User: What surface does this 93-residue minibinder cover on its target, a DUF4262 domain-containing protein from Branchiibius?

Target: MARMTRESWRRQRDSDLRAKIRRYGYTVLHIGGGCDDPACTEPHSPLSEQFGYTVGLTEHGHPELLVSGLVALDSYRLLNNLGHNIVDHGDRLRPGELIDFGGFGIGAVVEIEDSSRQLTVANEFYRVPYRLPIAALRVVVAGSDRFN

Starting binder: MDYFKEKDEILKDVENKLEKAKDGETVKFNIDFAGFSINLSVTLSDENGELKIDVKVKRINKGSSSPEDRLEMQYLESDIFQLIFHEQGKKKR

The predicted pose of the binder on its target:
């Protein structure tokens, strides 16, 4: 059974994203994962293919954030904590500095050269095909993937 | 199907239960959405003036695997975790 047309689905997605950005200042998406039941036989994305990122920090004058190689819960925990601090407390993350990510340890951020490769929803939402991809930073902490 | 209305009802229920939760109480949710079942346990506790948020999540595929279903489940999950960690932000204020 088809749930929606592709165009109608994208309109609802964008409406939902806008509502969350209005409510919280940003939202977090996690790409990858699958069924957590050991009895499931469906393919599960390996951690090396999983990543999470923000949509909405751009509207607060901050690059979007991306973290790779964490399970979904950890992506959500890390990125929501960072997003909250950026939006509500004026925190700014800058490349070239060591940063205390609390329970995730000491880490850093690195500029993402082409955010359109991974932050596809953020780039689509802000309609950048005729402009440079949106500014984004990769968050590097213990256990994350600094290259993906 | 109206994913927006179904999601809205789920999120309101999650938000209400988290608001009613006592310090240190574990709130459990069994959520069926887009062919997945999400088992969620959330404990919010104040430890020396700092909010501690303990979350356990298990996602179970009940037989649906369309790309759209997976995306819708991921968006609901994102919404739920934003409610959870937004509560952390509120308590830090």
């Amino acid at each position: 059974m088809a749930r929606m047309t592709r165009e109608s689905w994208r309109r609802q997605r964008d409406s939902d994203l806008r509502a969350k950005i209005r409510r919280y200042g940003y939202t977090v998406l996690h790409i990858g994962g699958g069924c957590d039941d050991p009895a499931c036989t469906e393919p599960h994305s390996p951690l090396s293919e999983q990543f999470g990122y923000t949509v909405g920090l751009t509207e607060h004058g901050h690059p979007e954030l991306l973290v790779s190689g964490l399970v979904a819960l950890d992506s959500y925990r890390l990125l929501n904590n960072l997003g909250h601090n950026i939006v509500d407390h004026g925190d700014r993350l800058r490349p070239g500095e060591l940063i205390d990510f609390g329970g995730f340890g000491i880490g850093a951020v690195v500029e993402i050269e082409d955010s359109s490769r991974q932050l596809t929803v953020a780039n689509e939402f802000y309609r950048v095909p005729y402009r440079l991809p949106i500014a984004a930073l990769r968050v590097v902490v213990a256990g994350s993937d600094r290259f993906n | 199907m109206d994913y927006f209305k179904e999601k809205d009802e789920i999120l309101k229920d999650v938000e209400n239960k988290l608001e009613k939760a006592k310090d240190g109480e574990t709130v459990k949710f069994n959520i069926d959405f887009a062919g997945f079942s999400i088992n969620l346990s959330v404990t919010l506790s104040d430890e020396n003036g700092e909010l501690k948020i303990d979350v356990k999540v298990k996602r179970i595929n009940k037989g649906s695997s369309s790309p759209e279903d997976r995306l819708e489940m991921q968006y609901l999950e994102s919404d739920i975790f934003q409610l959870i960690f937004h509560e952390q932000g509120k308590k830090k204020r």

Expert: It covers a helical stretch of the target from Trp9 to Tyr24, a strand around Thr27, a loop carrying the acidic Asp36, Asp37 and Glu42, and another helix bearing Leu73 and Tyr76. All structures and binding effects here are computed estimates, presumably reasonable but not measured.

User: The first round tries Glu77Trp, in the binder's second helix. What happens?

Expert: Predicted binding is sharply reduced. The glutamate rests against target Tyr76. Tryptophan keeps that contact and reaches target Pro38, but the binder shifts, and its third strand loses contacts with target Leu73 and Asp36. The large ring probably cannot fit without displacing the binder. The starting design remains the current lead.

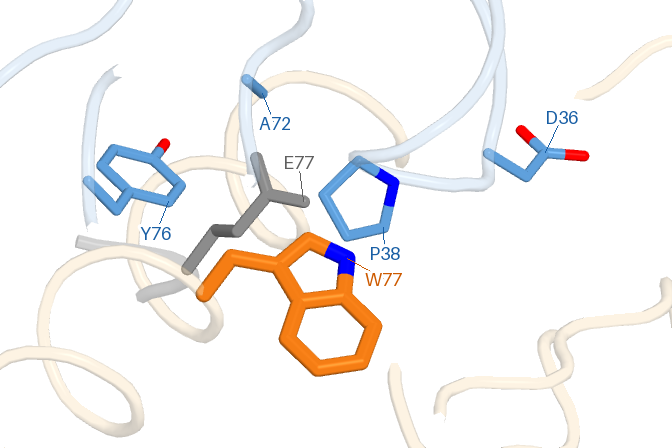
Glu77Trp, with the old side chain in gray, the new one in orange, and target Asp36, Pro38, Ala72 and Tyr76 in blue. Each close-up shows one of several predicted models, with close polar atoms joined by dashes; a bond that most other predictions lack is treated as absent in the text.

User: What about Phe85Asn, further along that helix?

Expert: This variant is predicted to bind more weakly and is dropped. Phenylalanine lies across target Leu73, Tyr76, Arg77 and Asn80, whereas asparagine reaches only Asn80. Hydrogen bonds come and go elsewhere, but the likely cost is that a small polar group cannot cover this broad, partly hydrophobic patch.

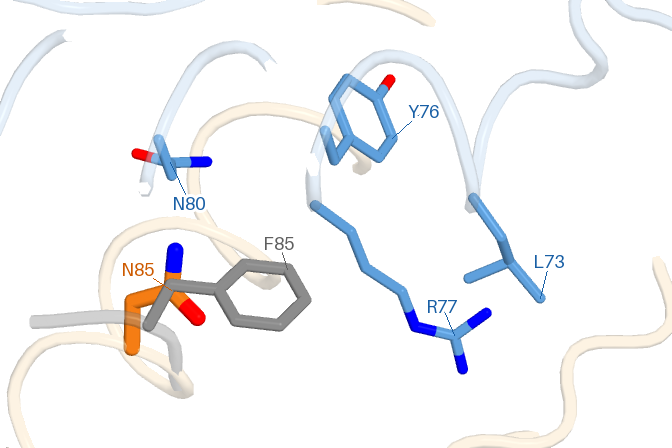
Phe85Asn beside target Leu73, Tyr76, Arg77 and Asn80.

User: And Lys7Ala, in the first helix?

Expert: Predicted binding is essentially unchanged, so lysine stays. Alanine gives up the salt bridge to target Asp16, while binder His86 gains contacts with target Tyr26 and His84. Either the bridge contributes little or those gains offset it.

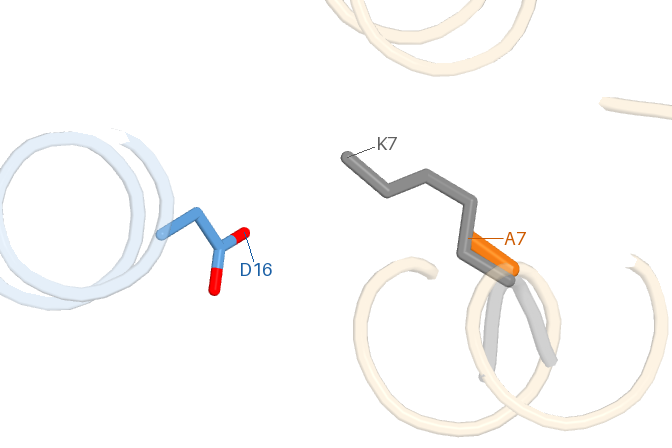
Lys7Ala with target Asp16.

User: How does Ser78Ala fare in the second helix?

Expert: The modelled interface holds about level, and the swap is not kept. Alanine still touches target Tyr76 but lacks the hydroxyl that bonds to the backbone of target Val28. That bond looks dispensable, although the same gains at binder His86 appear here and may compensate.

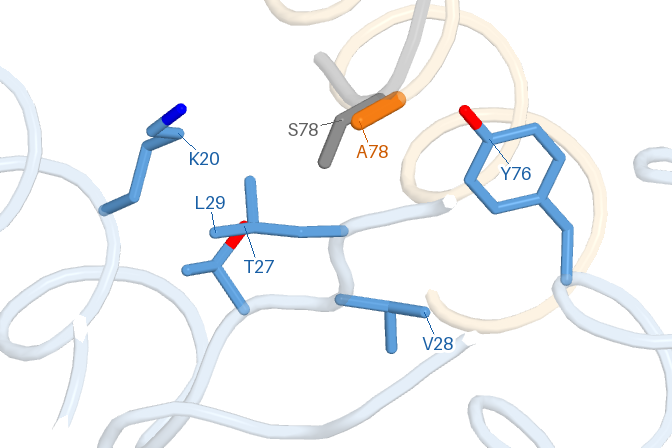
Ser78Ala among target Lys20, Thr27, Val28, Leu29 and Tyr76.

User: What does Leu71Glu do, earlier in the same helix?

Expert: Predicted binding is improved, and this becomes the current lead. Both side chains lie against target Trp9, and the only other difference is that binder Ser78 loses touch with target Tyr76, so the contacts do not explain the gain. Possibly glutamate's carbon stem serves against the ring while its charged tip suits the surrounding water.

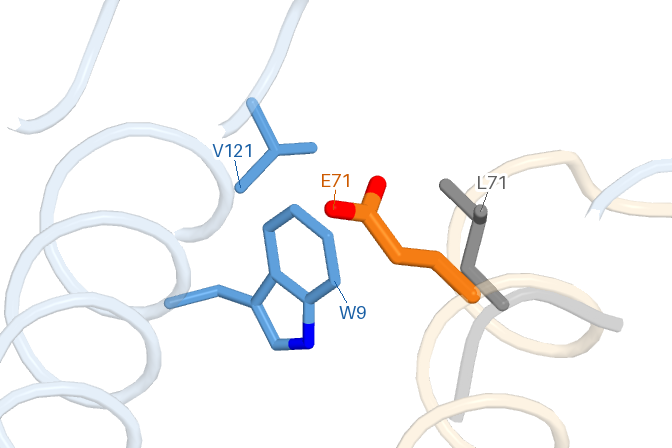
Leu71Glu near target Trp9 and Val121.

User: With Glu71 in place, what comes of Glu72Ser next door?

Expert: There is no real change in predicted binding, so the current lead stands. Serine keeps the hydrogen bond to target Trp9 but loses glutamate's packing against it. Binder Glu71 meanwhile pairs with target Arg13, one of several adjustments that may balance out.

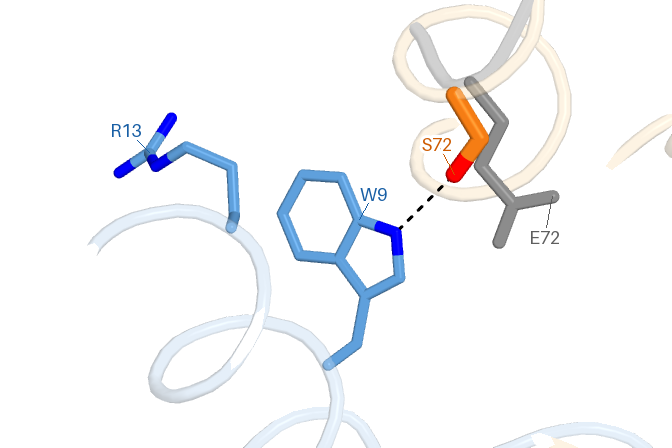
Glu72Ser with target Trp9 and Arg13.

User: How about Ile60Val, in the third strand?

Expert: The variant is expected to bind about as tightly and is set aside. Isoleucine touches target Cys35 and Asp37, while valine, one carbon smaller, touches only Asp37. Binder Ser65 adds a hydrogen bond to target Glu42. A little trimming seems tolerable beside this loop.

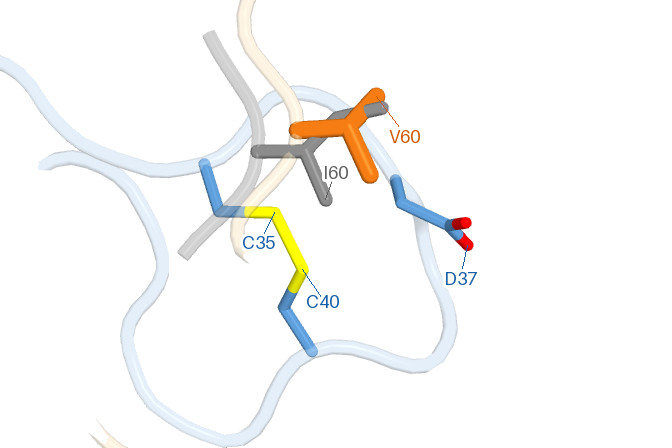
Ile60Val beside target Cys35, Asp37 and Cys40.

User: What is the effect of Arg93His, at the binder's C terminus?

Expert: Predicted binding stays much the same, and arginine is retained. Neither the current lead's arginine nor the histidine holds a lasting contact with the target, which probably explains the indifference.

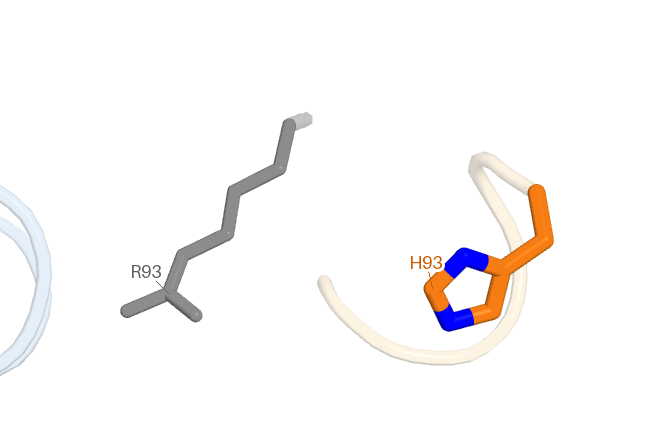
Arg93His, with the old binder overlaid on the new pose and no target residue near enough to draw.

User: And the neighboring swap, Lys92Glu?

Expert: The modelled interface neither improves nor deteriorates appreciably, so lysine stays. Its hydrogen bond to target Asn81 in the starting design is already absent from the current lead, and glutamate finds no stable partner either. The tail appears to tolerate even a charge reversal.

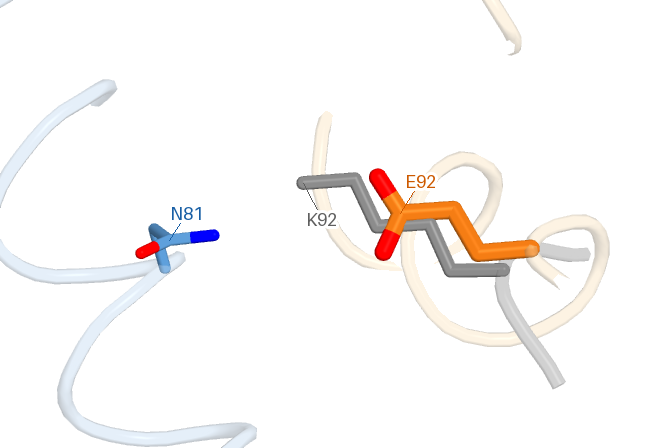
Lys92Glu with target Asn81.

User: Back in the second helix, what follows from Phe81Ile?

Expert: Predicted binding is about unchanged, and the swap is left behind. Isoleucine meets target Leu73 and Tyr76 just as phenylalanine does, suggesting that a branched hydrophobic group can replace the ring. The fit does adjust, with binder Phe85 losing contact with those same residues and binder Ser65 bonding to target Glu42.

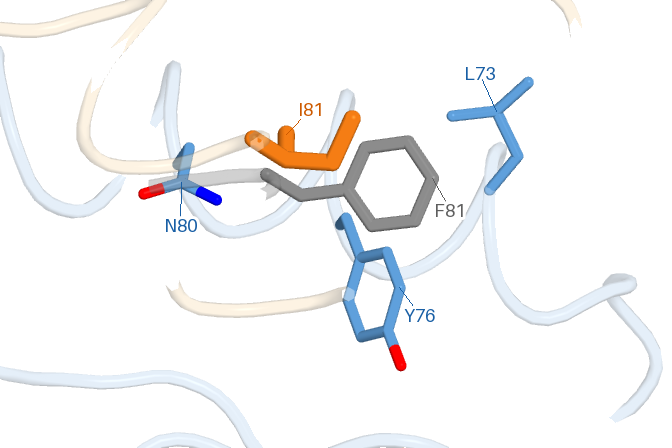
Phe81Ile beside target Leu73, Tyr76 and Asn80.

User: What happens with Arg59Asp, in the third strand?

Expert: The modelled interface deteriorates, so arginine stays. It holds target Asp36 through backbone hydrogen bonds, packing and a salt bridge. Aspartate instead touches target Cys40, and the binder moves so that its Val57 takes over the backbone pairing with Asp36. Placing a negative charge against an acidic loop plausibly drives that rearrangement.

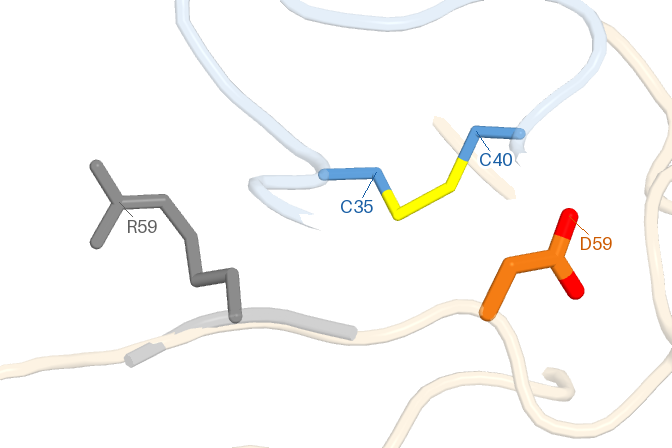
Arg59Asp near target Cys35 and Cys40, with the old binder overlaid on the new pose.

User: How does the round with Gln82Tyr, in the second helix, turn out?

Expert: Predicted affinity is roughly level, and glutamine is kept. It hydrogen-bonds to target Thr27 and the backbone of target Tyr26. Tyrosine forfeits both bonds but lies against target Tyr24 and Tyr26. Ring packing may repay the lost polar contacts, though salt bridges also change elsewhere.

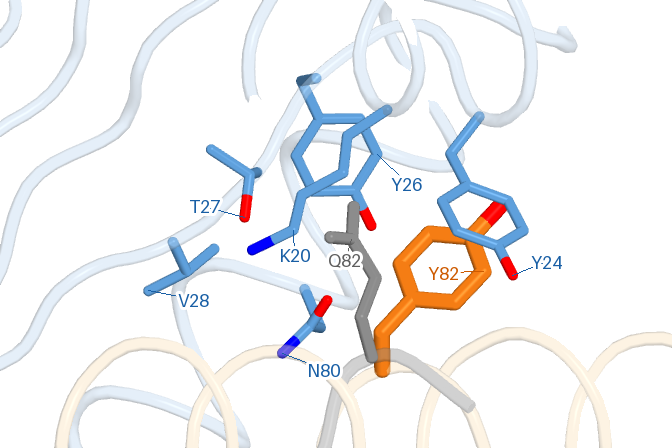
Gln82Tyr among target residues including Tyr24, Tyr26 and Thr27.

User: What about Glu15Leu, in the first helix?

Expert: It leaves predicted binding practically unchanged and is not adopted. The salt bridge to target Arg23 gives way to a glancing touch. Surface ion pairs often contribute little because water competes for both charges, which may apply here.

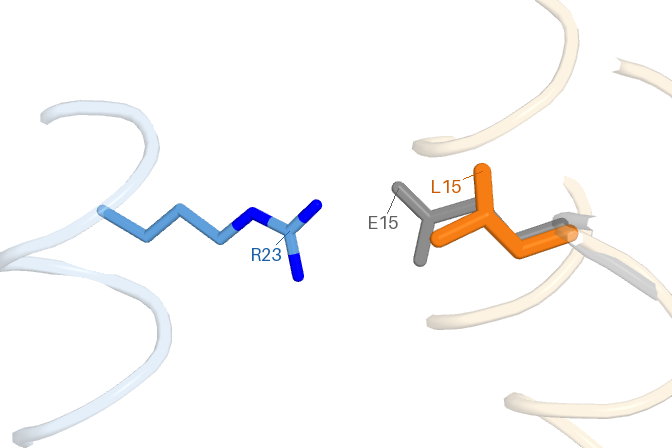
Glu15Leu with target Arg23.

User: And Asn61Asp, in the third strand?

Expert: The computed binding hardly moves, so the current lead stands. Both residues sit against target Cys35, but aspartate lacks the amide that donates a hydrogen bond to target Glu42. That bond seems to matter little, and acid is better tolerated here than at binder position 59.

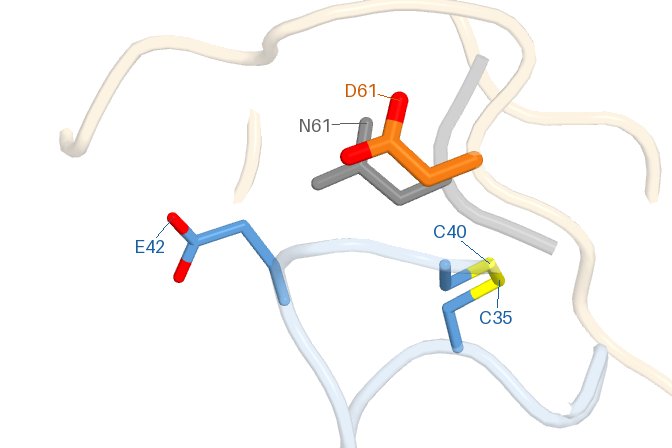
Asn61Asp beside target Cys35, Cys40 and Glu42.

User: What does Phe4Trp do, near the start of the first helix?

Expert: The design is predicted to bind more tightly and becomes the current lead. Phenylalanine touches target Gln12 and Asp16. Tryptophan keeps both, extends to target Trp9 and Arg13, and hydrogen-bonds to Gln12. A broader ring with an NH donor seems well suited to this mixed aromatic and polar surface. New contacts from binder His86 to target Tyr26 and His84 may also help.

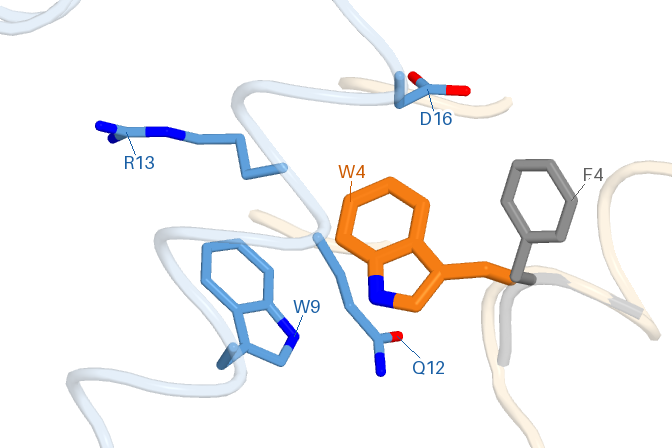
Phe4Trp with target Trp9, Gln12, Arg13 and Asp16.

User: On that background, how does Glu77Met fare in the second helix?

Expert: Predicted binding is reduced, and glutamate stays. In the current lead it both touches and hydrogen-bonds to target Tyr76, which methionine only grazes. The binder's third strand rearranges its contacts, and its Trp4 loses the bond to target Gln12. Since tryptophan also fares poorly at position 77, glutamate's polar tip may matter as well as its size.

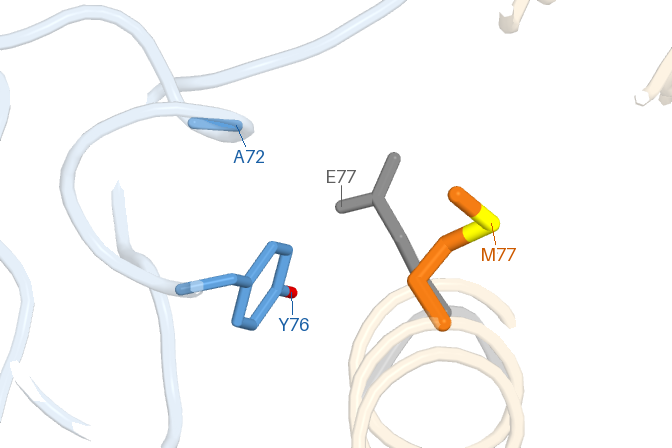
Glu77Met near target Ala72 and Tyr76.

User: Which design comes out best overall?

Expert: The one carrying Phe4Trp+Leu71Glu. It is predicted to bind more tightly than the starting design, and its interface is modelled with confidence.

Final binder: MDYWKEKDEILKDVENKLEKAKDGETVKFNIDFAGFSINLSVTLSDENGELKIDVKVKRINKGSSSPEDREEMQYLESDIFQLIFHEQGKKKR

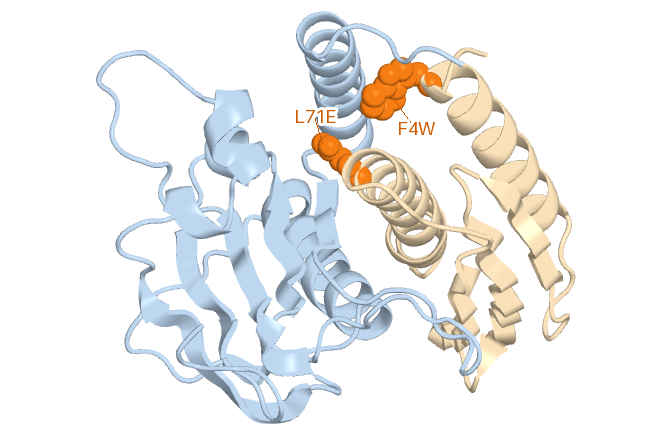
The whole final complex, with the target in pale blue, the binder in pale orange and the Phe4Trp+Leu71Glu side chains as orange spheres.

User: So what does this target want from a binder?

Expert: The predictions favor broad aromatic coverage at two binder positions: tryptophan at 4, against the target helix from Trp9 to Asp16, and phenylalanine at 85, over target Leu73 and Tyr76. They also favor glutamate at 77, bonded to target Tyr76, and arginine at 59, facing the acidic loop. Glutamate is preferred to leucine at 71, for uncertain reasons.

Binder position 81 accepts either hydrophobic residue tried, and 82 accepts glutamine or tyrosine. The swaps at 7, 15, 60, 61, 72, 78, 92 and 93 each make little predicted difference, though they are untested in combination. Binder Tyr75 and Asp79 also sit in the interface, but no swap probes their importance.

The changes to avoid, according to the predictions, are a large hydrophobic residue at 77, a small polar one at 85 and a negative charge at 59.